Single and paired replacements in a nanobody against a phage tail assembly chaperone-like protein

The target is a phage tail assembly chaperone-like domain-containing protein from Pseudomonas, and the binder is a nanobody, with residues numbered sequentially along each chain shown.

Target sequence: MKKYIVFDESGALEARLLEGIHTIPVGAVPVTDELWNRTIQELDGVWKIDDNGLVIKDIPLVVIDQAALERAWRDRRIEDIKWLRERHRDEQDLQMTTTLTSSKFLELLAYMQALRDWPQSTEFPDQTERPVAPAWLTDDS

Starting nanobody: DVQLQASGGGSVQAGGSLRLSCVASQNLSIFGKVGWYRQVPGSQRERVALIRDGIPYYAGSVEGRFTISRDNAKNSIYLQMNNLKPEDSAVYYCRAENVYTYWGQGTQVTVSS

Co-folded model of the target and the binder:
């Protein structure tokens, strides 16, 4: 049973046809059983016909944007720690003894500013050059 | 304030070894990043090696020849320099960072061919 593939105007696979079951239009491309099965099984690209009439699989390039990932890290880091600034300000407004000392609070503010400025650094997006957190600001508190 | 004192420089023949030391005046454990930089007169200071979060990183020109380490109990940062080359001749500076950055004074390394 002969097997055919129909491509649309953009050259992309539109239909798979079998002689004896389907009507085979003019311009349908005869293919081997092996190629037919590949077009069913291999879904990691778009099946196309090239300028020479050859059936090919067009696999899109994936570009990892390291700068975008590093900005996302920075945003998440700020979001995770900003409650410490908010608490300190609330404690001051209530005239309470603050949980952070004045020097730790200044370190927090300096770190948060360094995080805001991180994407403008010449070392961005090198993770080894990220702003350095104060030692007391660890995830194990 | 934190003071860093670098030492261990000197003159050595190519292929030789030196060990640089940098002693902090305060608890070294407050620094998440420590490192060694070097400068040849008329050039920008360049990074040689650093430790960030316990993981060492090296410039490509020194990888496999130099080893950075830290000893928090001794408040010290070290650079073991093996198989030295004339192009390693420079003033070496230690650096320690928390939110703030601190530099040591330089120690001269001279490697003769």
């Amino acid at each position: 049973m002969k097997k055919y593939i129909v491509f649309d105007e953009s050259g992309a696979l539109e239909a798979r046809l079998l002689e004896g079951i389907h009507t085979i239009p003019v311009g349908a491309v005869p293919v081997t059983d092996e190629l037919w099965n590949r077009t069913i099984q291999e879904l990691d690209g778009v099946w196309k016909i090239d300028d020479n009439g050859l059936v090919i699989k067009d696999i899109p390039l994936v570009v990892i944007d390291q700068a975008a990932l590093e900005r996302a890290w920075r945003d998440r880091r700020i979001e995770d720690i900003k409650w410490l600034r908010e608490r300190h300000r609330d404690e001051q407004d209530l005239q309470m003894t603050t949980t952070l000392t004045s020097s730790k609070f200044l370190e927090l503010l300096a770190y948060m500013q360094a995080l805001r400025d991180w994407p403008q650094s010449t070392e961005f997006p090198d993770q080894t050059e990220r702003p350095v957190a104060p030692a007391w600001l660890t995830d194990d508190s | 304030d934190v003071q860093l004192q670098a030492s261990g420089g000197g003159s050595v023949q190519a292929g030789g070894s030196l060990r640089l030391s940098c002693v902090a005046s305060q608890n070294l454990s407050i620094f998440g990043k420590v490192g060694w930089y070097r400068q040849v007169p008329g050039s920008q200071r360049e990074r040689v090696a650093l430790i960030r979060d316990g993981i060492p990183y090296y410039a490509g020109s020194v990888e496999g020849r130099f080893t950075i380490s830290r000893d928090n109990a001794k408040n010290s940062i070290y650079l073991q320099m093996n198989n030295l080359k004339p192009e390693d001749s420079a003033v070496y500076y230690c650096r320690a960072e928390n939110v703030y950055t601190y530099w040591g004074q330089g120690t001269q390394v001279t490697v003769s061919s």

Structures and outcomes alike are computed, not measured: every statement about binding is a prediction drawn from a modelled interface.

The first step combines Arg52Ile in CDR2 with Tyr100Phe in CDR3. The pair is predicted to diminish affinity, and the starting design stands. In that design the binder's Arg52 hydrogen-bonds to the backbone of the target's Thr128, Arg130 and Pro131; Ile52 only touches Thr128. Phe100 rests on Ala110, which Tyr100 hardly reaches, and Lys33 gains a hydrogen bond to the backbone of Thr128. The likely cost is at position 52, since isoleucine has no polar group to replace arginine's hydrogen bonds, though the pair is not separated here.

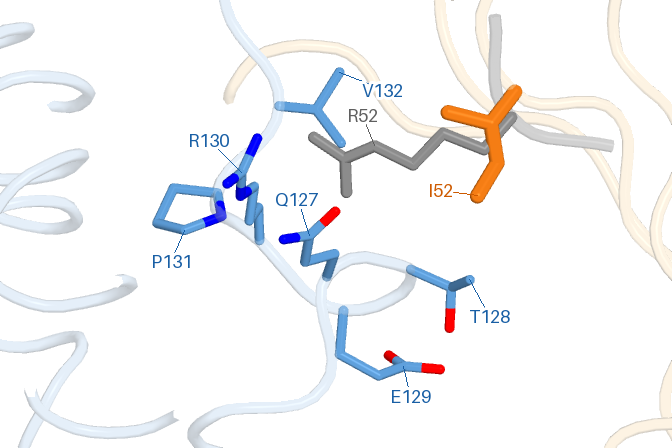
Close-up of Arg52Ile, with the old side chain in gray, the new one in orange, and the target's Gln127, Thr128, Glu129, Arg130, Pro131 and Val132 in blue. Throughout, dashed lines are the polar contacts of just the one model drawn; a bond that most other predictions lack is treated as absent in the text.

The second step joins Ser29Thr in CDR1 to Tyr57Arg in CDR2. Applied to this binder, the two are predicted to be detrimental to binding the target, so neither is kept. Residue 29 has no steady contact with the target before or after. Tyr57 lies against the target's Thr128, and so does Arg57. The contacts do not explain the loss.

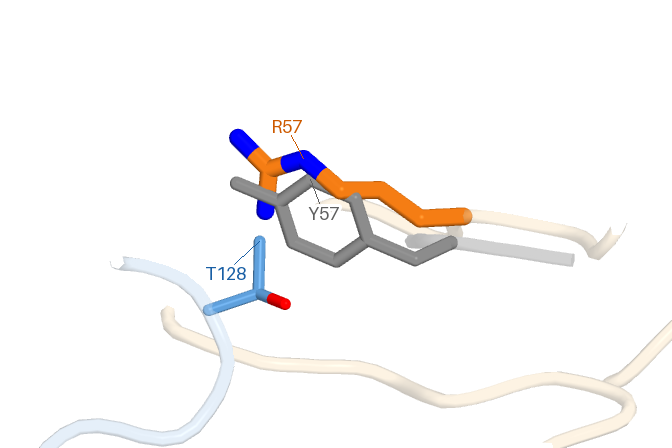
Close-up of Tyr57Arg beside the target's Thr128.

The third step pairs Tyr57Trp in CDR2 with Tyr100Pro in CDR3. The predicted affinity of this variant trails that of the best design so far by a wide margin, and the starting design is retained. Before the change, Tyr57 contacts Thr128 and Tyr100 sits at the edge of Leu106 and Ala110. Afterwards the model no longer places the binder reliably, so no new contacts can be read. Proline's rigidity may disturb the CDR3 loop, but Trp57 could equally be at fault.

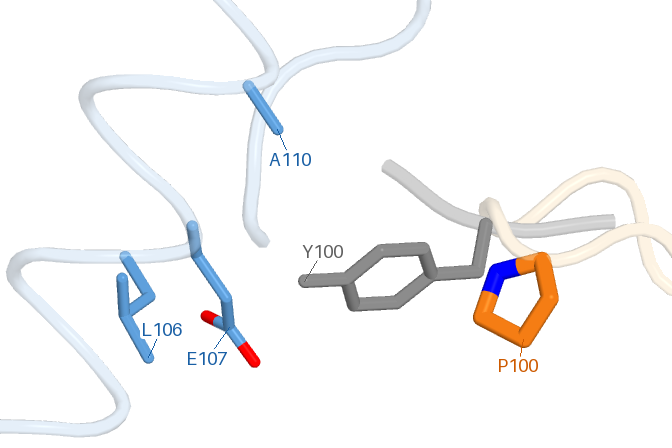
Close-up of Tyr100Pro, the variant laid onto the earlier design's pose, near the target's Leu106, Glu107 and Ala110.

The fourth step makes Leu50Asn in CDR2 and Glu97Ala in CDR3. Together they are predicted to enhance affinity, and both are carried forward. Leu50 only grazes the target's Glu129, whereas Asn50 lies against it and hydrogen-bonds to both the side chain and the backbone of Thr128. Glu97 rests on Val132; Ala97 scarcely meets it. Elsewhere, Lys33 gains a hydrogen bond to the backbone of Glu129, and Tyr37 in the framework now packs against and hydrogen-bonds to Glu129. In exchange, Arg47 loses its salt bridge with Glu129 and Arg52 its packing on Thr128. Asparagine's polarity probably helps, as leucine cannot form such hydrogen bonds, but the share owed to Ala97 is unknown.

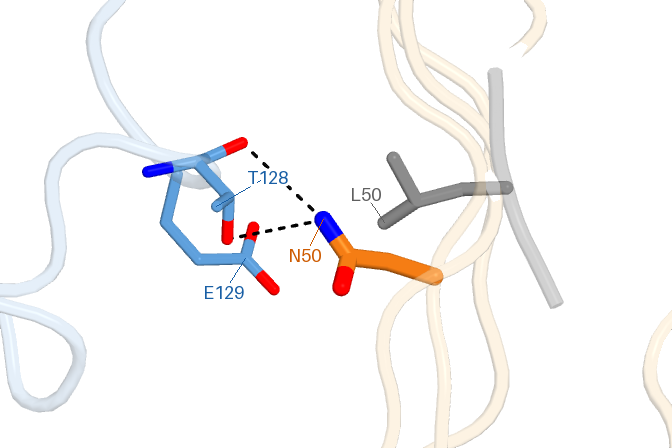
Close-up of Leu50Asn beside the target's Thr128 and Glu129.

The fifth step is a single replacement in CDR3, Tyr100Leu. Applied to this binder, it is predicted to be strongly detrimental to binding the target, and Tyr100 stays. In the best design so far, Tyr100 packs against the target's Ala110; Leu100 keeps no steady contact. Arg52 regains its packing on Thr128, which does not make up the difference. Leucine is smaller than tyrosine and lacks its aromatic ring, which plausibly accounts for the lost contact.

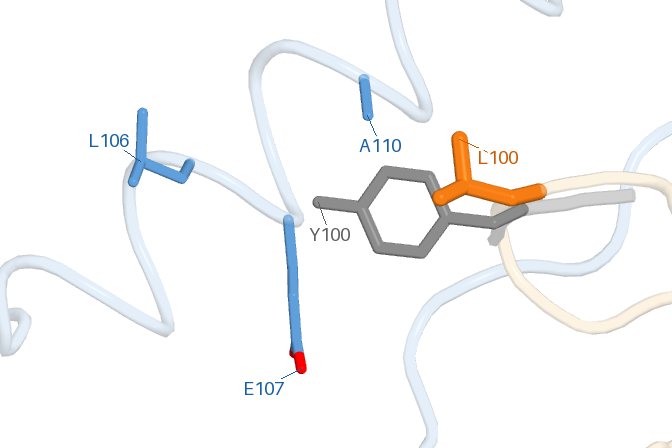
Close-up of Tyr100Leu near the target's Leu106, Glu107 and Ala110.

The sixth step places two larger side chains in CDR3, Ala97Ile and Tyr100Trp. The predicted affinity of the pair falls far below that of the best design so far, which remains unchanged. Yet the contacts grow: Ile97 packs on Val132, which Ala97 hardly meets, and Trp100 covers Leu106, Glu107 and Ala110 where Tyr100 covers Ala110 alone. Arg52 also gains packing on Thr128. Nothing in these contacts explains the drop, and the pair does not show which replacement causes it.

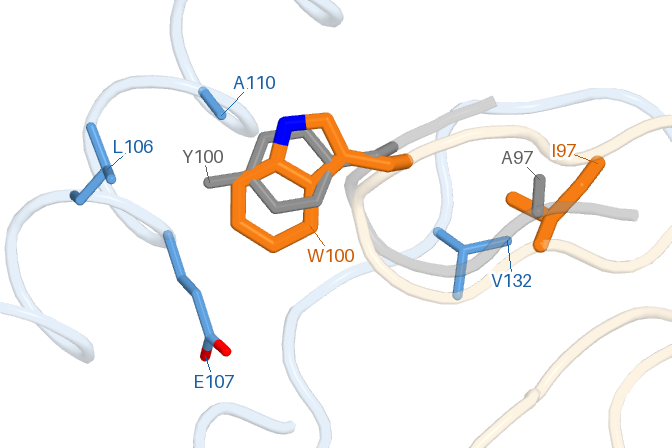
Close-up of Tyr100Trp and Ala97Ile near the target's Leu106, Glu107, Ala110 and Val132.

The seventh step returns to CDR2 with Arg52Met alone. It is predicted to diminish affinity severely, and Arg52 is retained. The arginine packs on the target's Arg130 and hydrogen-bonds to the backbone of Thr128, Arg130 and Pro131. Met52 packs on Val132 instead, and Asn50 loses its hydrogen bond to the side chain of Thr128. The inference from the first step gains support: a nonpolar side chain cannot supply the hydrogen bonds that arginine makes here.

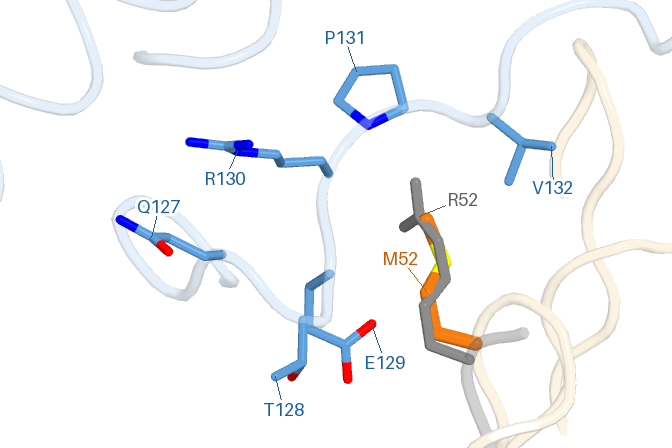
Close-up of Arg52Met near the target's Gln127, Thr128, Glu129, Arg130, Pro131 and Val132.

The eighth step combines Lys33Met in CDR1 with Asn50Leu in CDR2. Applied to this binder, the pair is predicted to be detrimental to binding the target, and it is set aside. Lys33 forms a salt bridge with Glu129, hydrogen-bonds to its backbone and packs on Val132; Met33 keeps only the packing. Leu50 touches Thr128 but forms none of Asn50's hydrogen bonds. Arg52 gains packing on Thr128 and Ala97 on Val132, while Arg95 loses a salt bridge with Glu123. The loss of polar and charged contacts is a reasonable explanation, shared between the two positions.

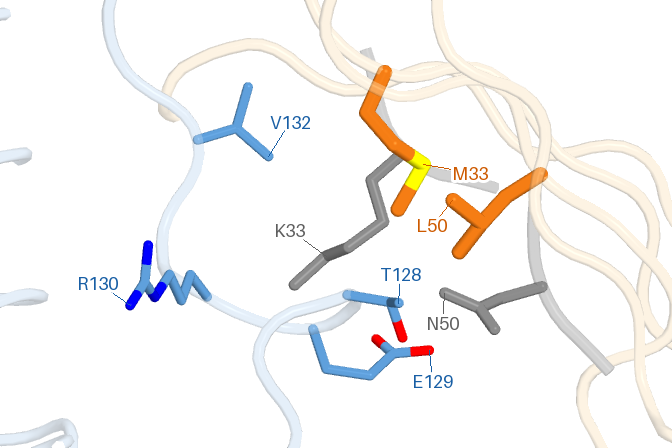
Close-up of Lys33Met and Asn50Leu near the target's Thr128, Glu129, Arg130 and Val132.

The ninth step is Tyr57Val in CDR2. Its predicted affinity trails that of the best design so far, so Tyr57 remains. Both side chains pack on the target's Thr128, and Arg52 adds packing there too. Asn50, however, loses its hydrogen bond to the backbone of Thr128, which may be the cost of the change.

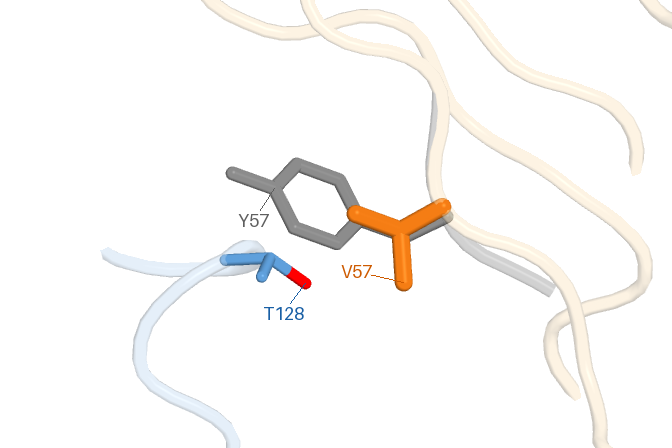
Close-up of Tyr57Val beside the target's Thr128.

The tenth step is Gly32Pro in CDR1. It is predicted to enhance affinity, and Pro32 joins the best design so far. Gly32 lies at the margin of the target's Val132, while Pro32 packs on it. Glycine has no side chain to offer, so the gain plausibly comes from proline's nonpolar ring meeting a nonpolar valine.

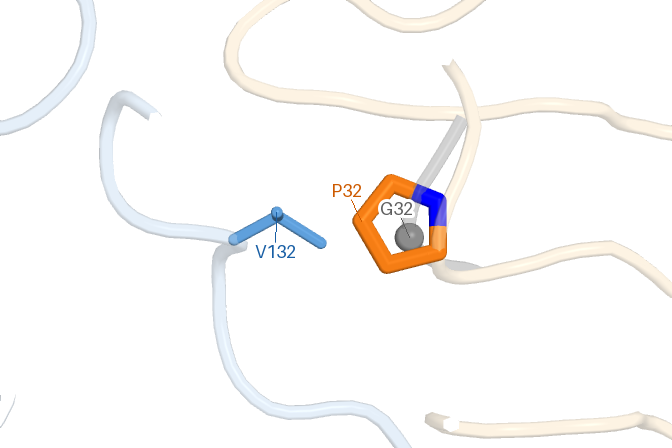
Close-up of Gly32Pro beside the target's Val132.

The eleventh step changes two neighbours in CDR3, Ala97Trp and Asn98Val. Applied to this binder, they are predicted to be highly detrimental to binding the target, and neither is adopted. Ala97 and Asn98 both sit at the fringe of Val132. With the replacements, the model gives no dependable placement, and so no contacts to compare. Tryptophan's bulk may not fit where alanine sits, but the role of Val98 cannot be excluded.

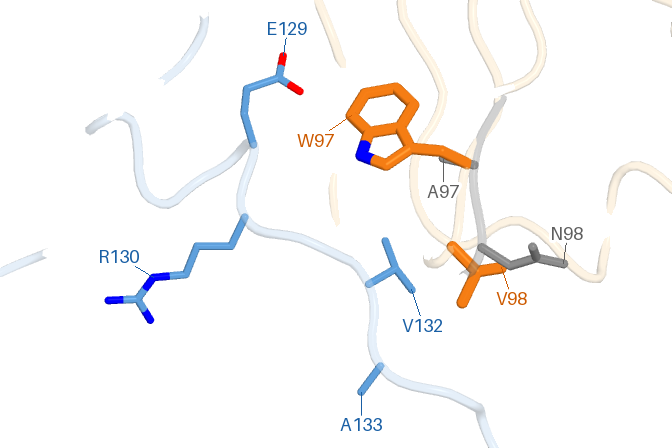
Close-up of Asn98Val and Ala97Trp, the variant laid onto the earlier design's pose, near the target's Glu129, Arg130, Val132 and Ala133.

The twelfth step joins Lys33Ala in CDR1 to Asn50Leu in CDR2. The predicted affinity of the pair trails that of the best design so far, which is left as it was. Ala33 barely meets Val132 and loses the lysine's salt bridge with Glu129 and hydrogen bond to its backbone. Leu50 packs on Thr128 in place of Asn50's hydrogen bond to that residue and packing on Glu129. Arg47 partly compensates, with a hydrogen bond to Thr128 and a salt bridge with Glu129, but Tyr37 loses its packing on Glu129 and Arg95 its salt bridge with Glu123. The missing positive charge at position 33 is a likely contributor.

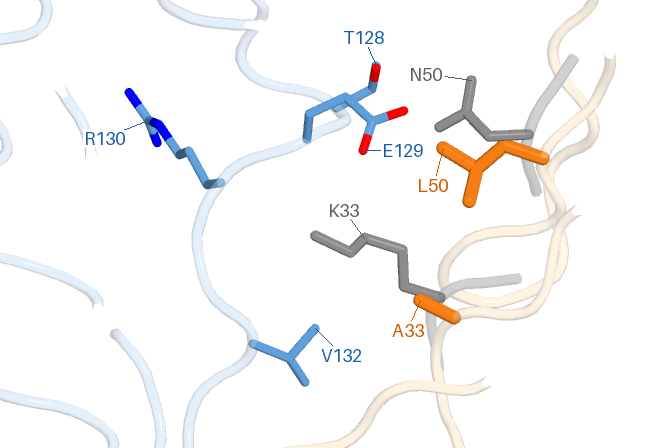
Close-up of Lys33Ala and Asn50Leu near the target's Thr128, Glu129, Arg130 and Val132.

The thirteenth step pairs Tyr57Asn in CDR2 with Tyr100Trp in CDR3. The two are predicted to enhance affinity, and both enter the best design so far. Asn57 packs on Thr128 as Tyr57 does. Trp100 packs on Leu106 and Ala110, where Tyr100 packs on Glu107 and Ala110, and Asn50 gains a hydrogen bond to Glu129. A large aromatic side chain suits the nonpolar Leu106, which may explain part of the gain; the contribution of Asn57 is not isolated.

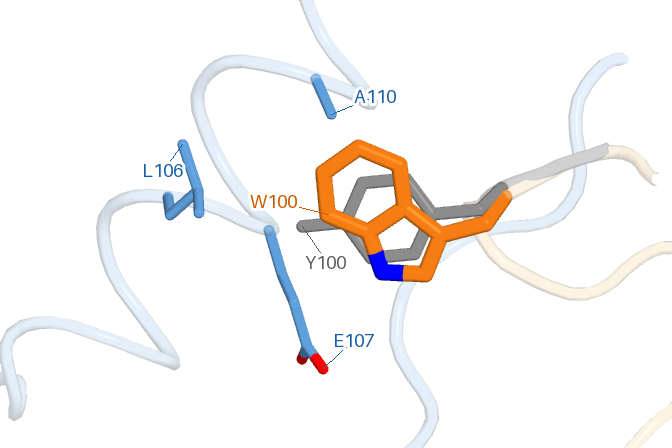
Close-up of Tyr100Trp near the target's Leu106, Glu107 and Ala110.

The fourteenth step makes Arg95Pro and Val99Gly, both in CDR3. Applied to this binder, they are predicted to be severely detrimental to binding the target, and both are dropped. Arg95 forms a salt bridge with Glu129, and Val99 packs on Glu107, Ala110, Tyr111 and Pro134; their replacements hold no steady contact. The whole binder shifts on the target. Ile30 comes to rest on Glu107 and Ala110, and Tyr37 exchanges its contacts with Glu129 for a hydrogen bond to Glu123, while Arg47 loses a salt bridge with Asp126. Losing a charge and a nonpolar side chain together plausibly loosens the interface, in proportions that remain unknown.

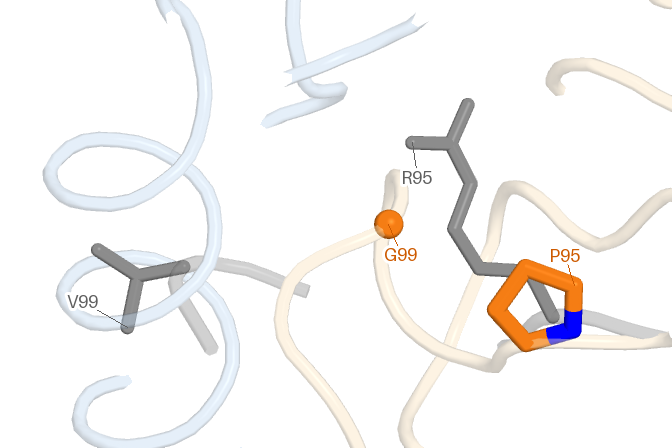
Close-up of Val99Gly and Arg95Pro, with the old binder laid onto the new pose and no target residue near enough to be drawn.

The fifteenth step combines Lys33Ile in CDR1 with Trp100Phe in CDR3. The predicted affinity of this variant trails that of the best design so far, and both original residues stay. Lys33 has a salt bridge with Glu129, hydrogen bonds to the backbone of Glu129 and Arg130, and packing on Glu129 and Val132; Ile33 keeps only Val132. Phe100 still packs on Leu106 and Ala110 and adds Glu107, and Arg52 gains packing on Thr128. The lost charge at position 33 is the likelier cause, though the pair leaves this open.

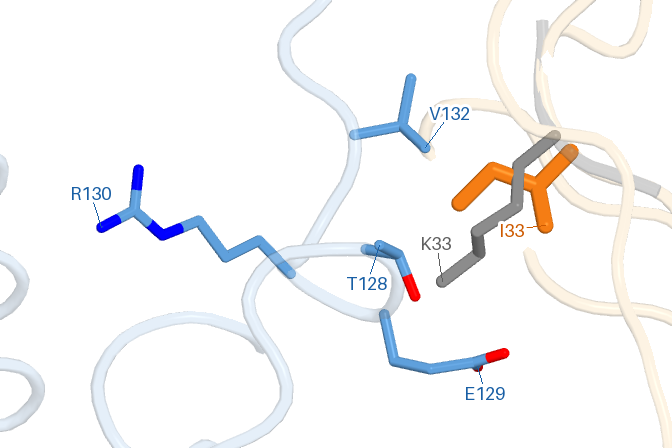
Close-up of Lys33Ile near the target's Thr128, Glu129, Arg130 and Val132.

The sixteenth step is Asn57Ser in CDR2. It is predicted to leave affinity about where it was, and Asn57 is kept. Both side chains pack on the target's Thr128. Both are also small and polar, which may be why they are interchangeable here.

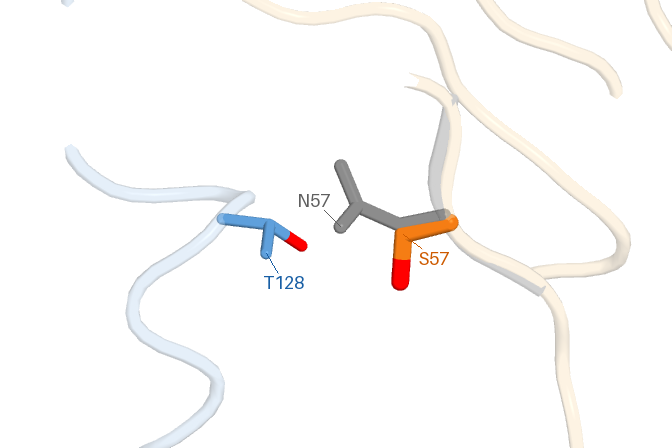
Close-up of Asn57Ser beside the target's Thr128.

The seventeenth step is Val99Pro in CDR3. Applied to this binder, it is predicted to be detrimental to binding the target, and Val99 stays. Pro99 still packs on Glu107, Tyr111 and Pro134 but loses Ala110, while Arg52 gains packing on Thr128. The lost contact with Ala110 may account for the result.

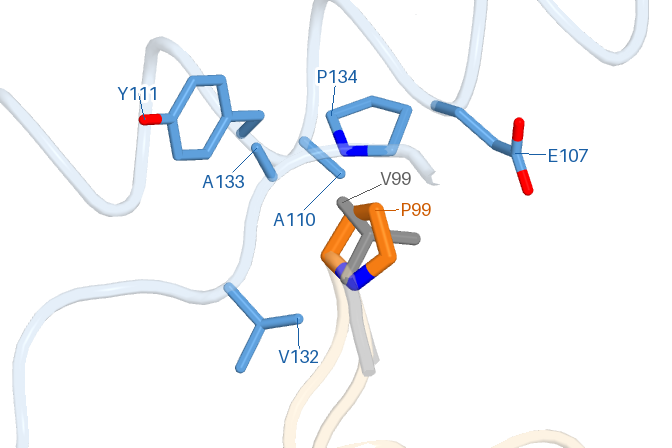
Close-up of Val99Pro near the target's Glu107, Ala110, Tyr111, Val132, Ala133 and Pro134.

The overall best design is therefore the one reached at the thirteenth step, carrying Gly32Pro, Leu50Asn, Tyr57Asn, Glu97Ala and Tyr100Trp. Its predicted affinity is far above that of the starting nanobody.

Final nanobody: DVQLQASGGGSVQAGGSLRLSCVASQNLSIFPKVGWYRQVPGSQRERVANIRDGIPNYAGSVEGRFTISRDNAKNSIYLQMNNLKPEDSAVYYCRAANVWTYWGQGTQVTVSS

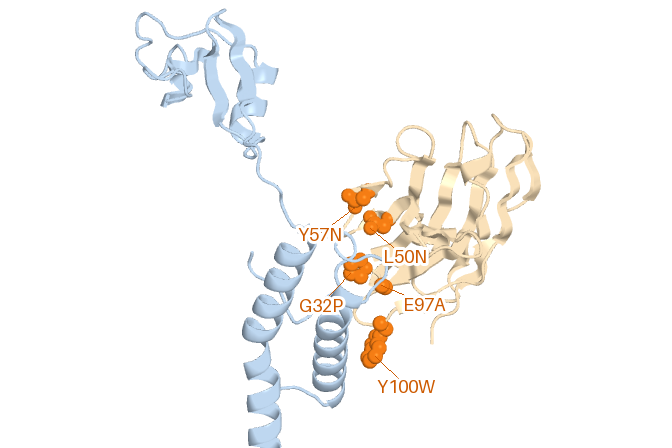
The whole final complex, with the target in pale blue, the binder in pale orange, and the side chains that differ from the start as orange spheres.

The predictions favor a binder that answers two features of this target: an acidic, hydrogen-bonding stretch from Glu123 to Pro131, and a nonpolar surface formed by Leu106, Ala110, Tyr111, Val132 and Pro134. For the first, position 52 needs arginine: methionine alone is strongly unfavorable, and isoleucine fails in a pair. Position 33 favors lysine, since methionine, alanine and isoleucine all accompany losses, though never alone. Asparagine at position 50 looks better than leucine, again only from paired changes. Arg95 appears worth keeping for its salt bridge, although its one replacement comes with Val99Gly. Tyr37, Arg45 and Arg47 also contact the acidic residues in the final model, but are never varied.

For the nonpolar surface, proline at position 32 has the clearest support, because it is tested alone. Valine suits position 99 better than proline, and probably better than glycine. Position 100 calls for a large aromatic side chain: leucine alone is strongly unfavorable, and tryptophan belongs to the best design, although it also appears in a losing pair. Position 57, beside Thr128, accepts small polar residues, asparagine and serine alike, while valine in place of the earlier tyrosine is unfavorable. At position 97 alanine is the prudent choice, as isoleucine and tryptophan both occur in strongly unfavorable pairs. What to avoid, then, is trading the charged or polar side chains at positions 33, 50 and 52 for nonpolar ones, shrinking the aromatic residue at position 100, and judging a replacement by added contacts alone.